Researcher: The target is a tail assembly chaperone from an unclassified Mudcatvirus, or possibly one domain of it.

Target sequence: MIAKEFKKFLLDERPIGYRYLQLTKALAIKTVKILPLMAITSVKKPNEKMMNKLDTFIKEGEAIIAEMDSLEPSRLAEKEAYQIRIEELKAARRAKKGK

Starting binder: SRYELLEALREAVPELGEVFEMLTGGDYEGGEEEYEKIYDKASPEKRRLLKIFYRVIRGFAEFEEDMEEAEEEE

Predicted complex (target, then binder):
Amino acid sequence: MIAKEFKKFLLDERPIGYRYLQLTKALAIKTVKILPLMAITSVKKPNEKMMNKLDTFIKEGEAIIAEMDSLEPSRLAEKEAYQIRIEELKAARRAKKGK
Amino acid sequence: SRYELLEALREAVPELGEVFEMLTGGDYEGGEEEYEKIYDKASPEKRRLLKIFYRVIRGFAEFEEDMEEAEEEE
């Protein structure tokens, strides 16, 4: 089994980790979009439109974080099981090559 | 990609630069401790922003480690 096929197999078995990554990506995209506003507000007092954009960003970001937090116990359990499975596959592959 | 987004975040919030270096280097406990120090000194409004930025950095750092582990397998 080659590394790319093994990686895809392992990623397909971590759906909670993929959901968590999707949420992280969504949060990162929002963060990048707010950067120009952050730069402006560091030099000027923000107007009403700027404050509304920042408020929306914070509220949406906090909602994403809340979902990430709700997934955290399951994500960690999935990660632990995944790490055990990797070690089992390593041992099985090493035994085959040694024999 | 993920590194490009994390670098953009690092440039926008230089106070979290050391946190970024610790987390991407695998020192999650050190990164969290440094983040908490910065968070505790910040105003309430800045704290909400810092938390969002920290969670982006942490989320990518944790996933990047998982991907590196998968790449080490055959």

Every structure and effect on binding here is computed, not measured.

What is your best estimate for the binder replacements M67->Y and A70->F?

Modeller: They strengthen binding, by this estimate, and both are kept. In the binder's fourth helix, M67 and A70 make little contact. Y67 now lies against target I2 and F6, and F70 against target E5, F6 and F9. The rings probably cover an underused hydrophobic patch.

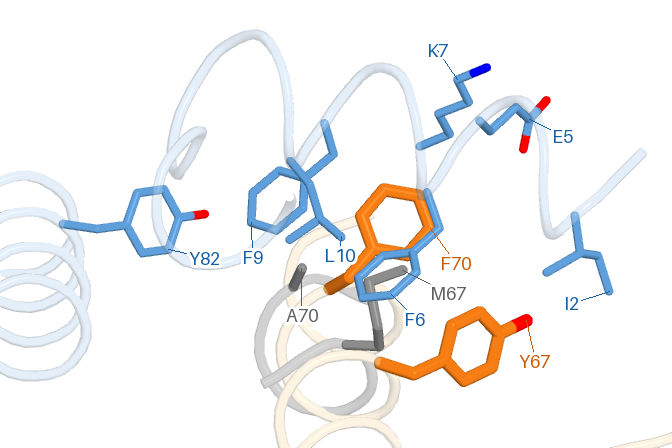
A70->F and M67->Y near target I2, F6 and F9, with old side chains gray, new ones orange and target residues blue. Only one of the repeated predictions is pictured each time, with dashes for its possible hydrogen bonds; the text goes by what most predictions agree on, which may be fewer bonds.

Researcher: What do L5->R, L49->G and E62->D do to the complex?

Modeller: They weaken it greatly in the prediction. In the first helix, R5 loses leucine's contact with target A28, while G49 gives up leucine's hold on target M38 and F57. D62 keeps the salt bridge to target R75, so lost hydrophobic contact is the likelier cause.

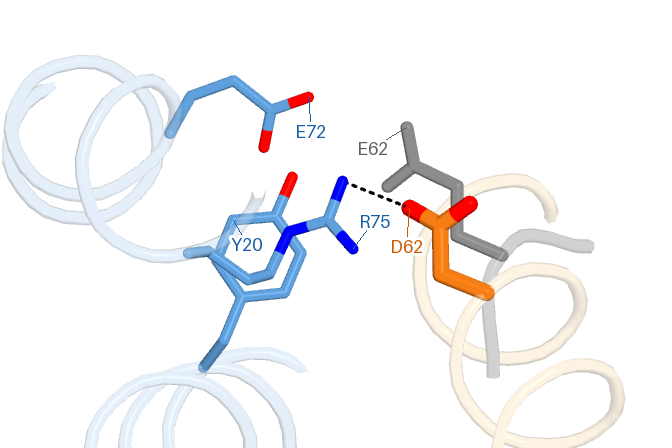
E62->D with target Y20, E72 and R75.

Researcher: Does the variant with R55->K, V56->I and Y67->F hold on more tightly?

Modeller: Seemingly not; its predicted grip stays similar, though the pose shifts. K55 retains arginine's bonds to target Y20 and D69. I56 adds target T31 to L27 and A28, while F67 keeps target F6 but loses I2. These conservative replacements are not kept.

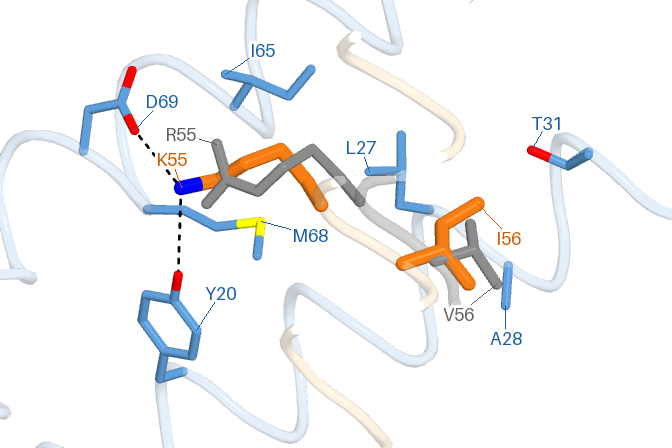
R55->K and V56->I with target Y20, L27, T31 and D69.

Researcher: How would you estimate R55->V, D66->Y and E69->W?

Modeller: Binding weakens sharply, by this estimate. V55 cannot bond to target Y20 or D69. The aromatics reach target F6 in a shifted pose, but sacrifice D66's salt bridges to target R14 and K79 and E69's bonds to target R14 and Q83. Bulk seems a poor substitute for these polar pairings.

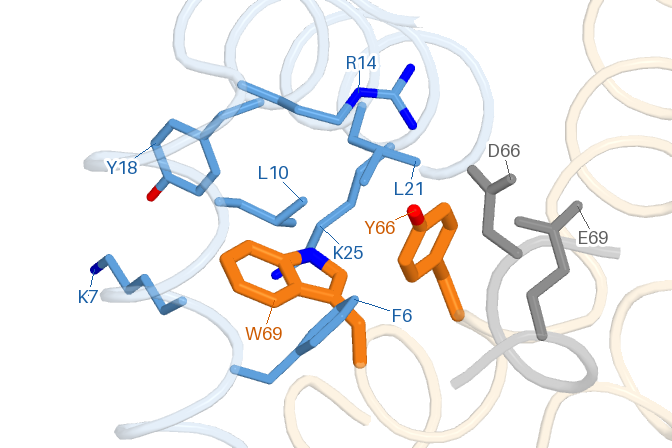
E69->W and D66->Y with target F6, R14 and Y18, the old binder laid onto the new pose.

Researcher: What is the effect of R2->D, L49->M and R58->K?

Modeller: A stronger predicted complex, so all three carry forward. Flexible M49 keeps target M38 and trades F57 for I34 and I58, perhaps fitting that hydrophobic surface better. D2 newly touches target M1, and position 58 has no lasting contact either way. The credit cannot be divided.

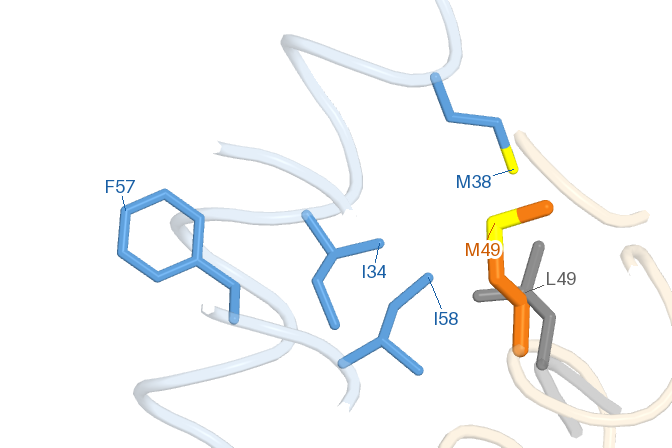
L49->M with target I34, M38, F57 and I58.

Researcher: Do V13->F, R55->K and E62->D tighten the hold?

Modeller: Seemingly not; the modelled grip loosens. F13, in a binder loop, meets target M38 more fully than valine does. K55 keeps its salt bridge but loses the hydrogen bond to target Y20, and D62 still pairs with target R75. No single cause stands out.

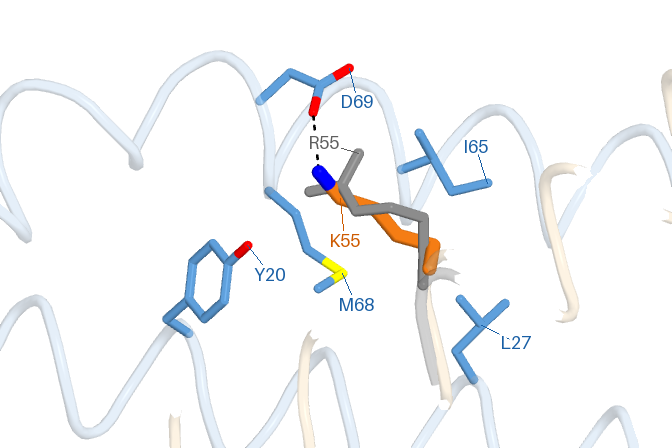
R55->K with target Y20, I65 and D69.

Researcher: What is your estimate for R55->E, F60->M and F70->V?

Modeller: Weaker predicted binding. E55 puts a negative charge beside target D69, replacing an attraction, and loses the bond to target Y20. M60 only grazes the surface that phenylalanine covers at target T24, K25 and A28, and V70 loses target E5. Each could contribute.

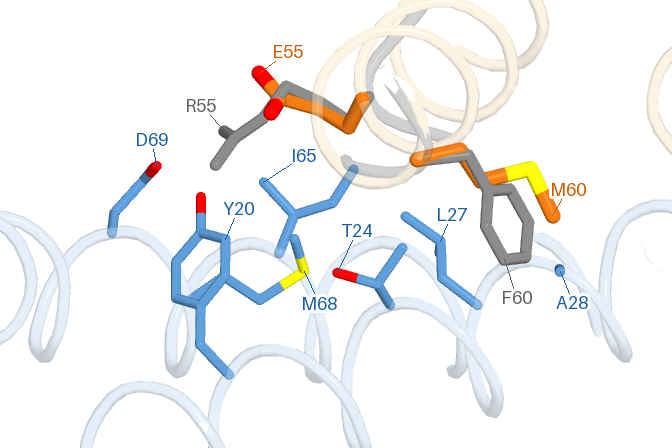
R55->E and F60->M with target Y20, T24, A28 and D69.

Researcher: What do L6->I and R10->K do to the complex?

Modeller: They strengthen it in the prediction and are kept. Neither first-helix position steadily touches the target, before or after. Nearby, binder L5 and L9 gain target T31, while L5 loses V32. The helix may settle differently, but direct contacts do not explain the gain.

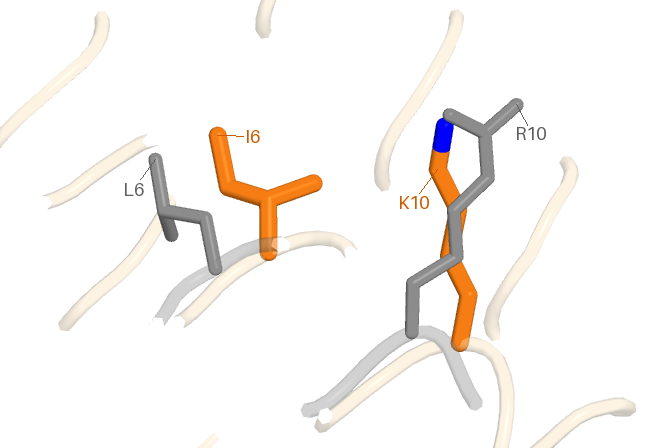
L6->I and R10->K, with no target residue close enough to draw.

Researcher: Does the variant with F63->A, E71->I and E73->N grip more tightly?

Modeller: Seemingly yes, as modelled, and it becomes the best design so far. A63 gives up most of phenylalanine's contact with target I2, F6 and L21, but binder D66 now reaches F6, perhaps using the freed room. N73 swaps a salt bridge to target K90 for a hydrogen bond and rests against target I86. Position 71 stays out of contact.

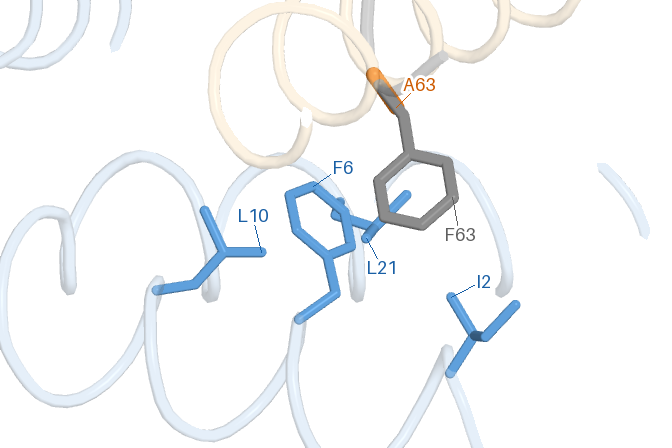
F63->A with target I2, F6, L10 and L21.

Researcher: How do you estimate E62->G and E69->N?

Modeller: They weaken binding, by this estimate. G62 loses the salt bridge to target R75, and glycine may also destabilize the helix. Neutral N69 loses target R14 and Y82 and only brushes Q83. This basic stretch of the target appears to favor acidic partners.

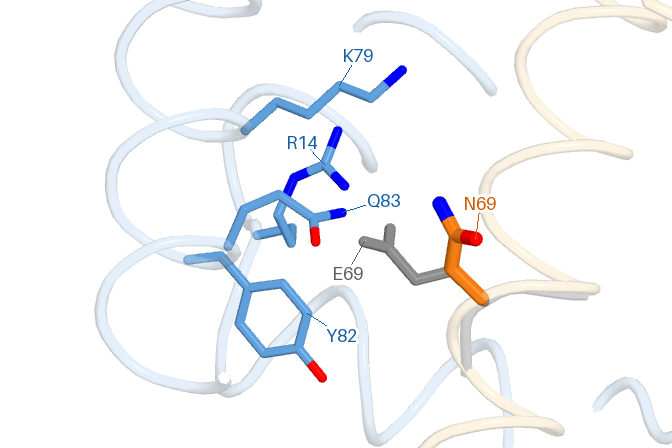
E69->N with target R14, K79, Y82 and Q83.

Researcher: What happens with I52->T, F53->A and Y67->W?

Modeller: The predicted complex is much weaker. Smaller, polar T52 keeps target L27 and gains T31, but loses I34, I58, G61 and I65. A53 abandons phenylalanine's contacts with target T31, I34, L35 and M38, and W67 loses target I2. Hollowing out the hydrophobic center probably matters most.

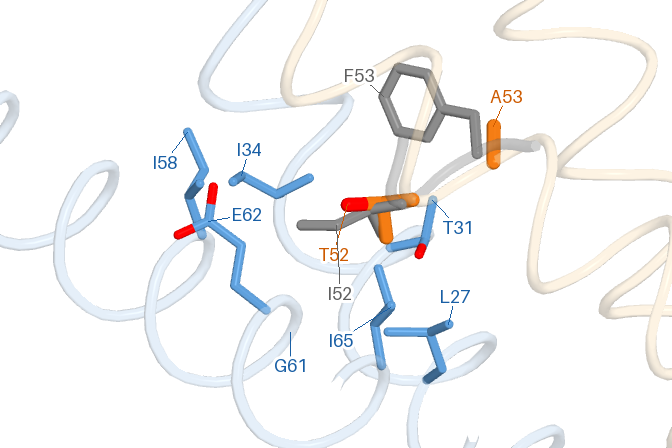
I52->T and F53->A with target L27, T31, I34, I58 and I65.

Researcher: Do R55->A and N73->Q give a tighter hold?

Modeller: Seemingly not; the computed grip loosens. A55 still touches target I65 but cannot bond to Y20 or D69. Longer Q73 loses the hydrogen bond to target K90 and only skims I86. Either loss could be responsible.

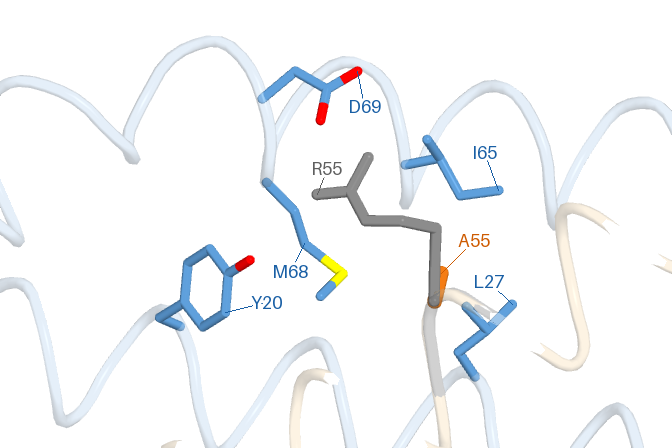
R55->A with target Y20, I65 and D69.

Researcher: What is your best estimate for E45->Q, I52->V and E69->D?

Modeller: A large drop in predicted binding. V52 touches target L27 and F57 but loses isoleucine's other partners. D69 in the binder still pairs with target R14, yet no longer reaches Y82 or Q83. Position 45 loses only a faint contact with target M51. Side-chain length seems important at 52, 69 or both.

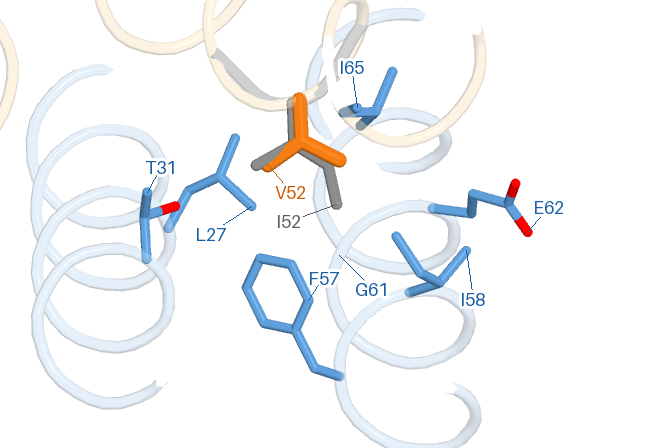
I52->V with target L27, F57, I58 and I65.

Researcher: What do L5->F and F53->M do to the complex?

Modeller: They weaken it in the prediction. F5 keeps target A28 but loses T31, and M53 keeps target T31, I34 and L35 but loses M38. Both remain hydrophobic, suggesting that shape matters here too.

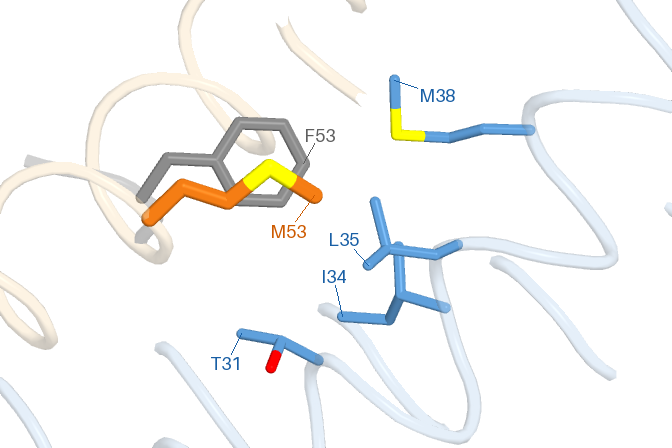
F53->M with target T31, I34, L35 and M38.

Researcher: Does the variant with E33->K and R55->K hold more tightly?

Modeller: Seemingly not; its predicted grip is similar, and it is not kept. Position 33, in the third helix, stays away from the target. K55 loses the hydrogen bond to target Y20 but preserves the D69 salt bridge, so the positive charge may be the more important feature.

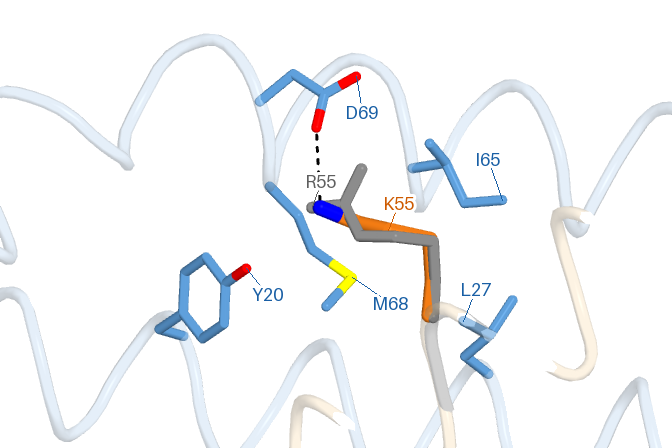
R55->K with target Y20, I65 and D69.

Researcher: How would you estimate A12->E and E74->K?

Modeller: They preserve binding, by this estimate, and are not kept. E12 makes fuller contact with target L35, and K74, at the binder's tip, turns a like-charge encounter with target E5 into a salt bridge. The contacts do not explain why this brings no gain.

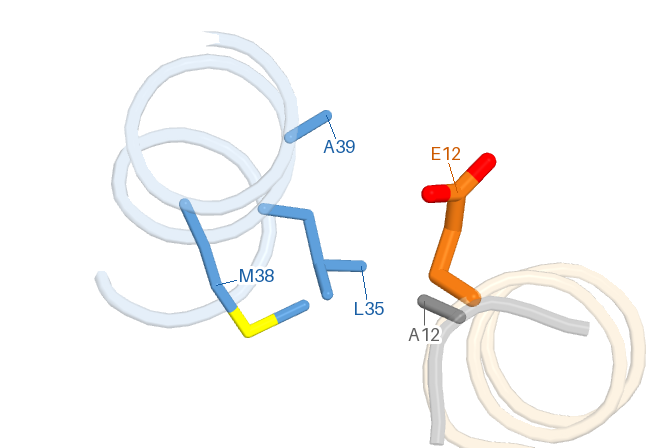
A12->E with target L35, M38 and A39.

Researcher: What is the effect of L9->T and Y67->G?

Modeller: A far weaker predicted complex. T9 loses leucine's contact with target L35 and scarcely meets T31. G67 removes the ring lying against target I2 and F6. Stripping hydrophobic cover from two separate patches is the likely cause.

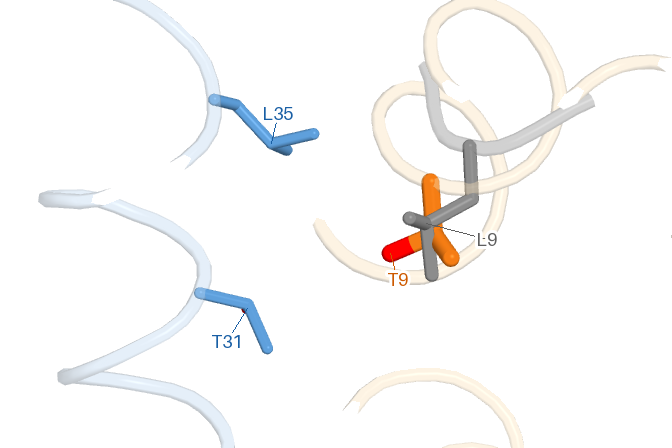
L9->T with target T31 and L35.

Researcher: Which design is best overall?

Modeller: The one from the step introducing A63, I71 and N73, which also carries D2, I6, K10, M49, K58, Y67 and F70. It is predicted to bind far better than the start, with a confidently modelled interface.

Final binder: SDYELIEALKEAVPELGEVFEMLTGGDYEGGEEEYEKIYDKASPEKRRMLKIFYRVIKGFAEAEEDYEEFIENE

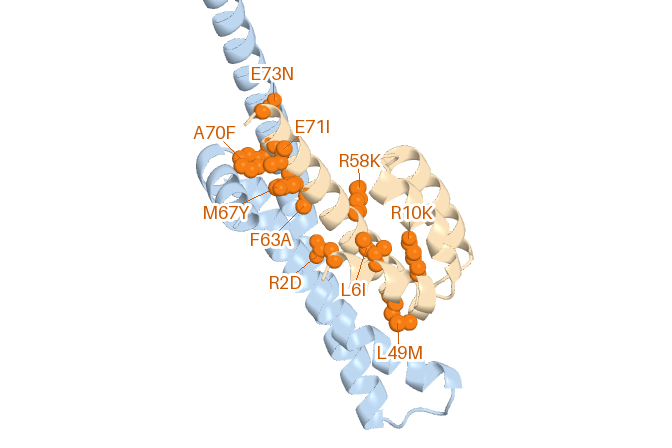
The final complex, target pale blue and binder pale orange, with side chains that differ from the start as orange spheres.

Researcher: What does this target want from a binder?

Modeller: The predictions favor a well-filled hydrophobic center, with binder M49, I52, F53, V56 and F60 against the target helices bearing L27, I34, M38, I58 and I65, supported by leucines at 5 and 9. They also favor aromatics at binder 67 and 70 over the target's F6 patch, while 63 can be small.

Around these, they favor a positive residue at binder 55 facing target D69, and acidic residues at 62, 66 and 69 facing target R75, K79 and R14, with glutamate's reach at 69. Binder R48 pairs with target D55 and E62, and N73 bonds to target K90.

They disfavor shrinking the hydrophobic center, putting glycine at contact positions, and trading salt bridges for bulk or like charges. Because the replacements come in groups, each position's share remains an inference.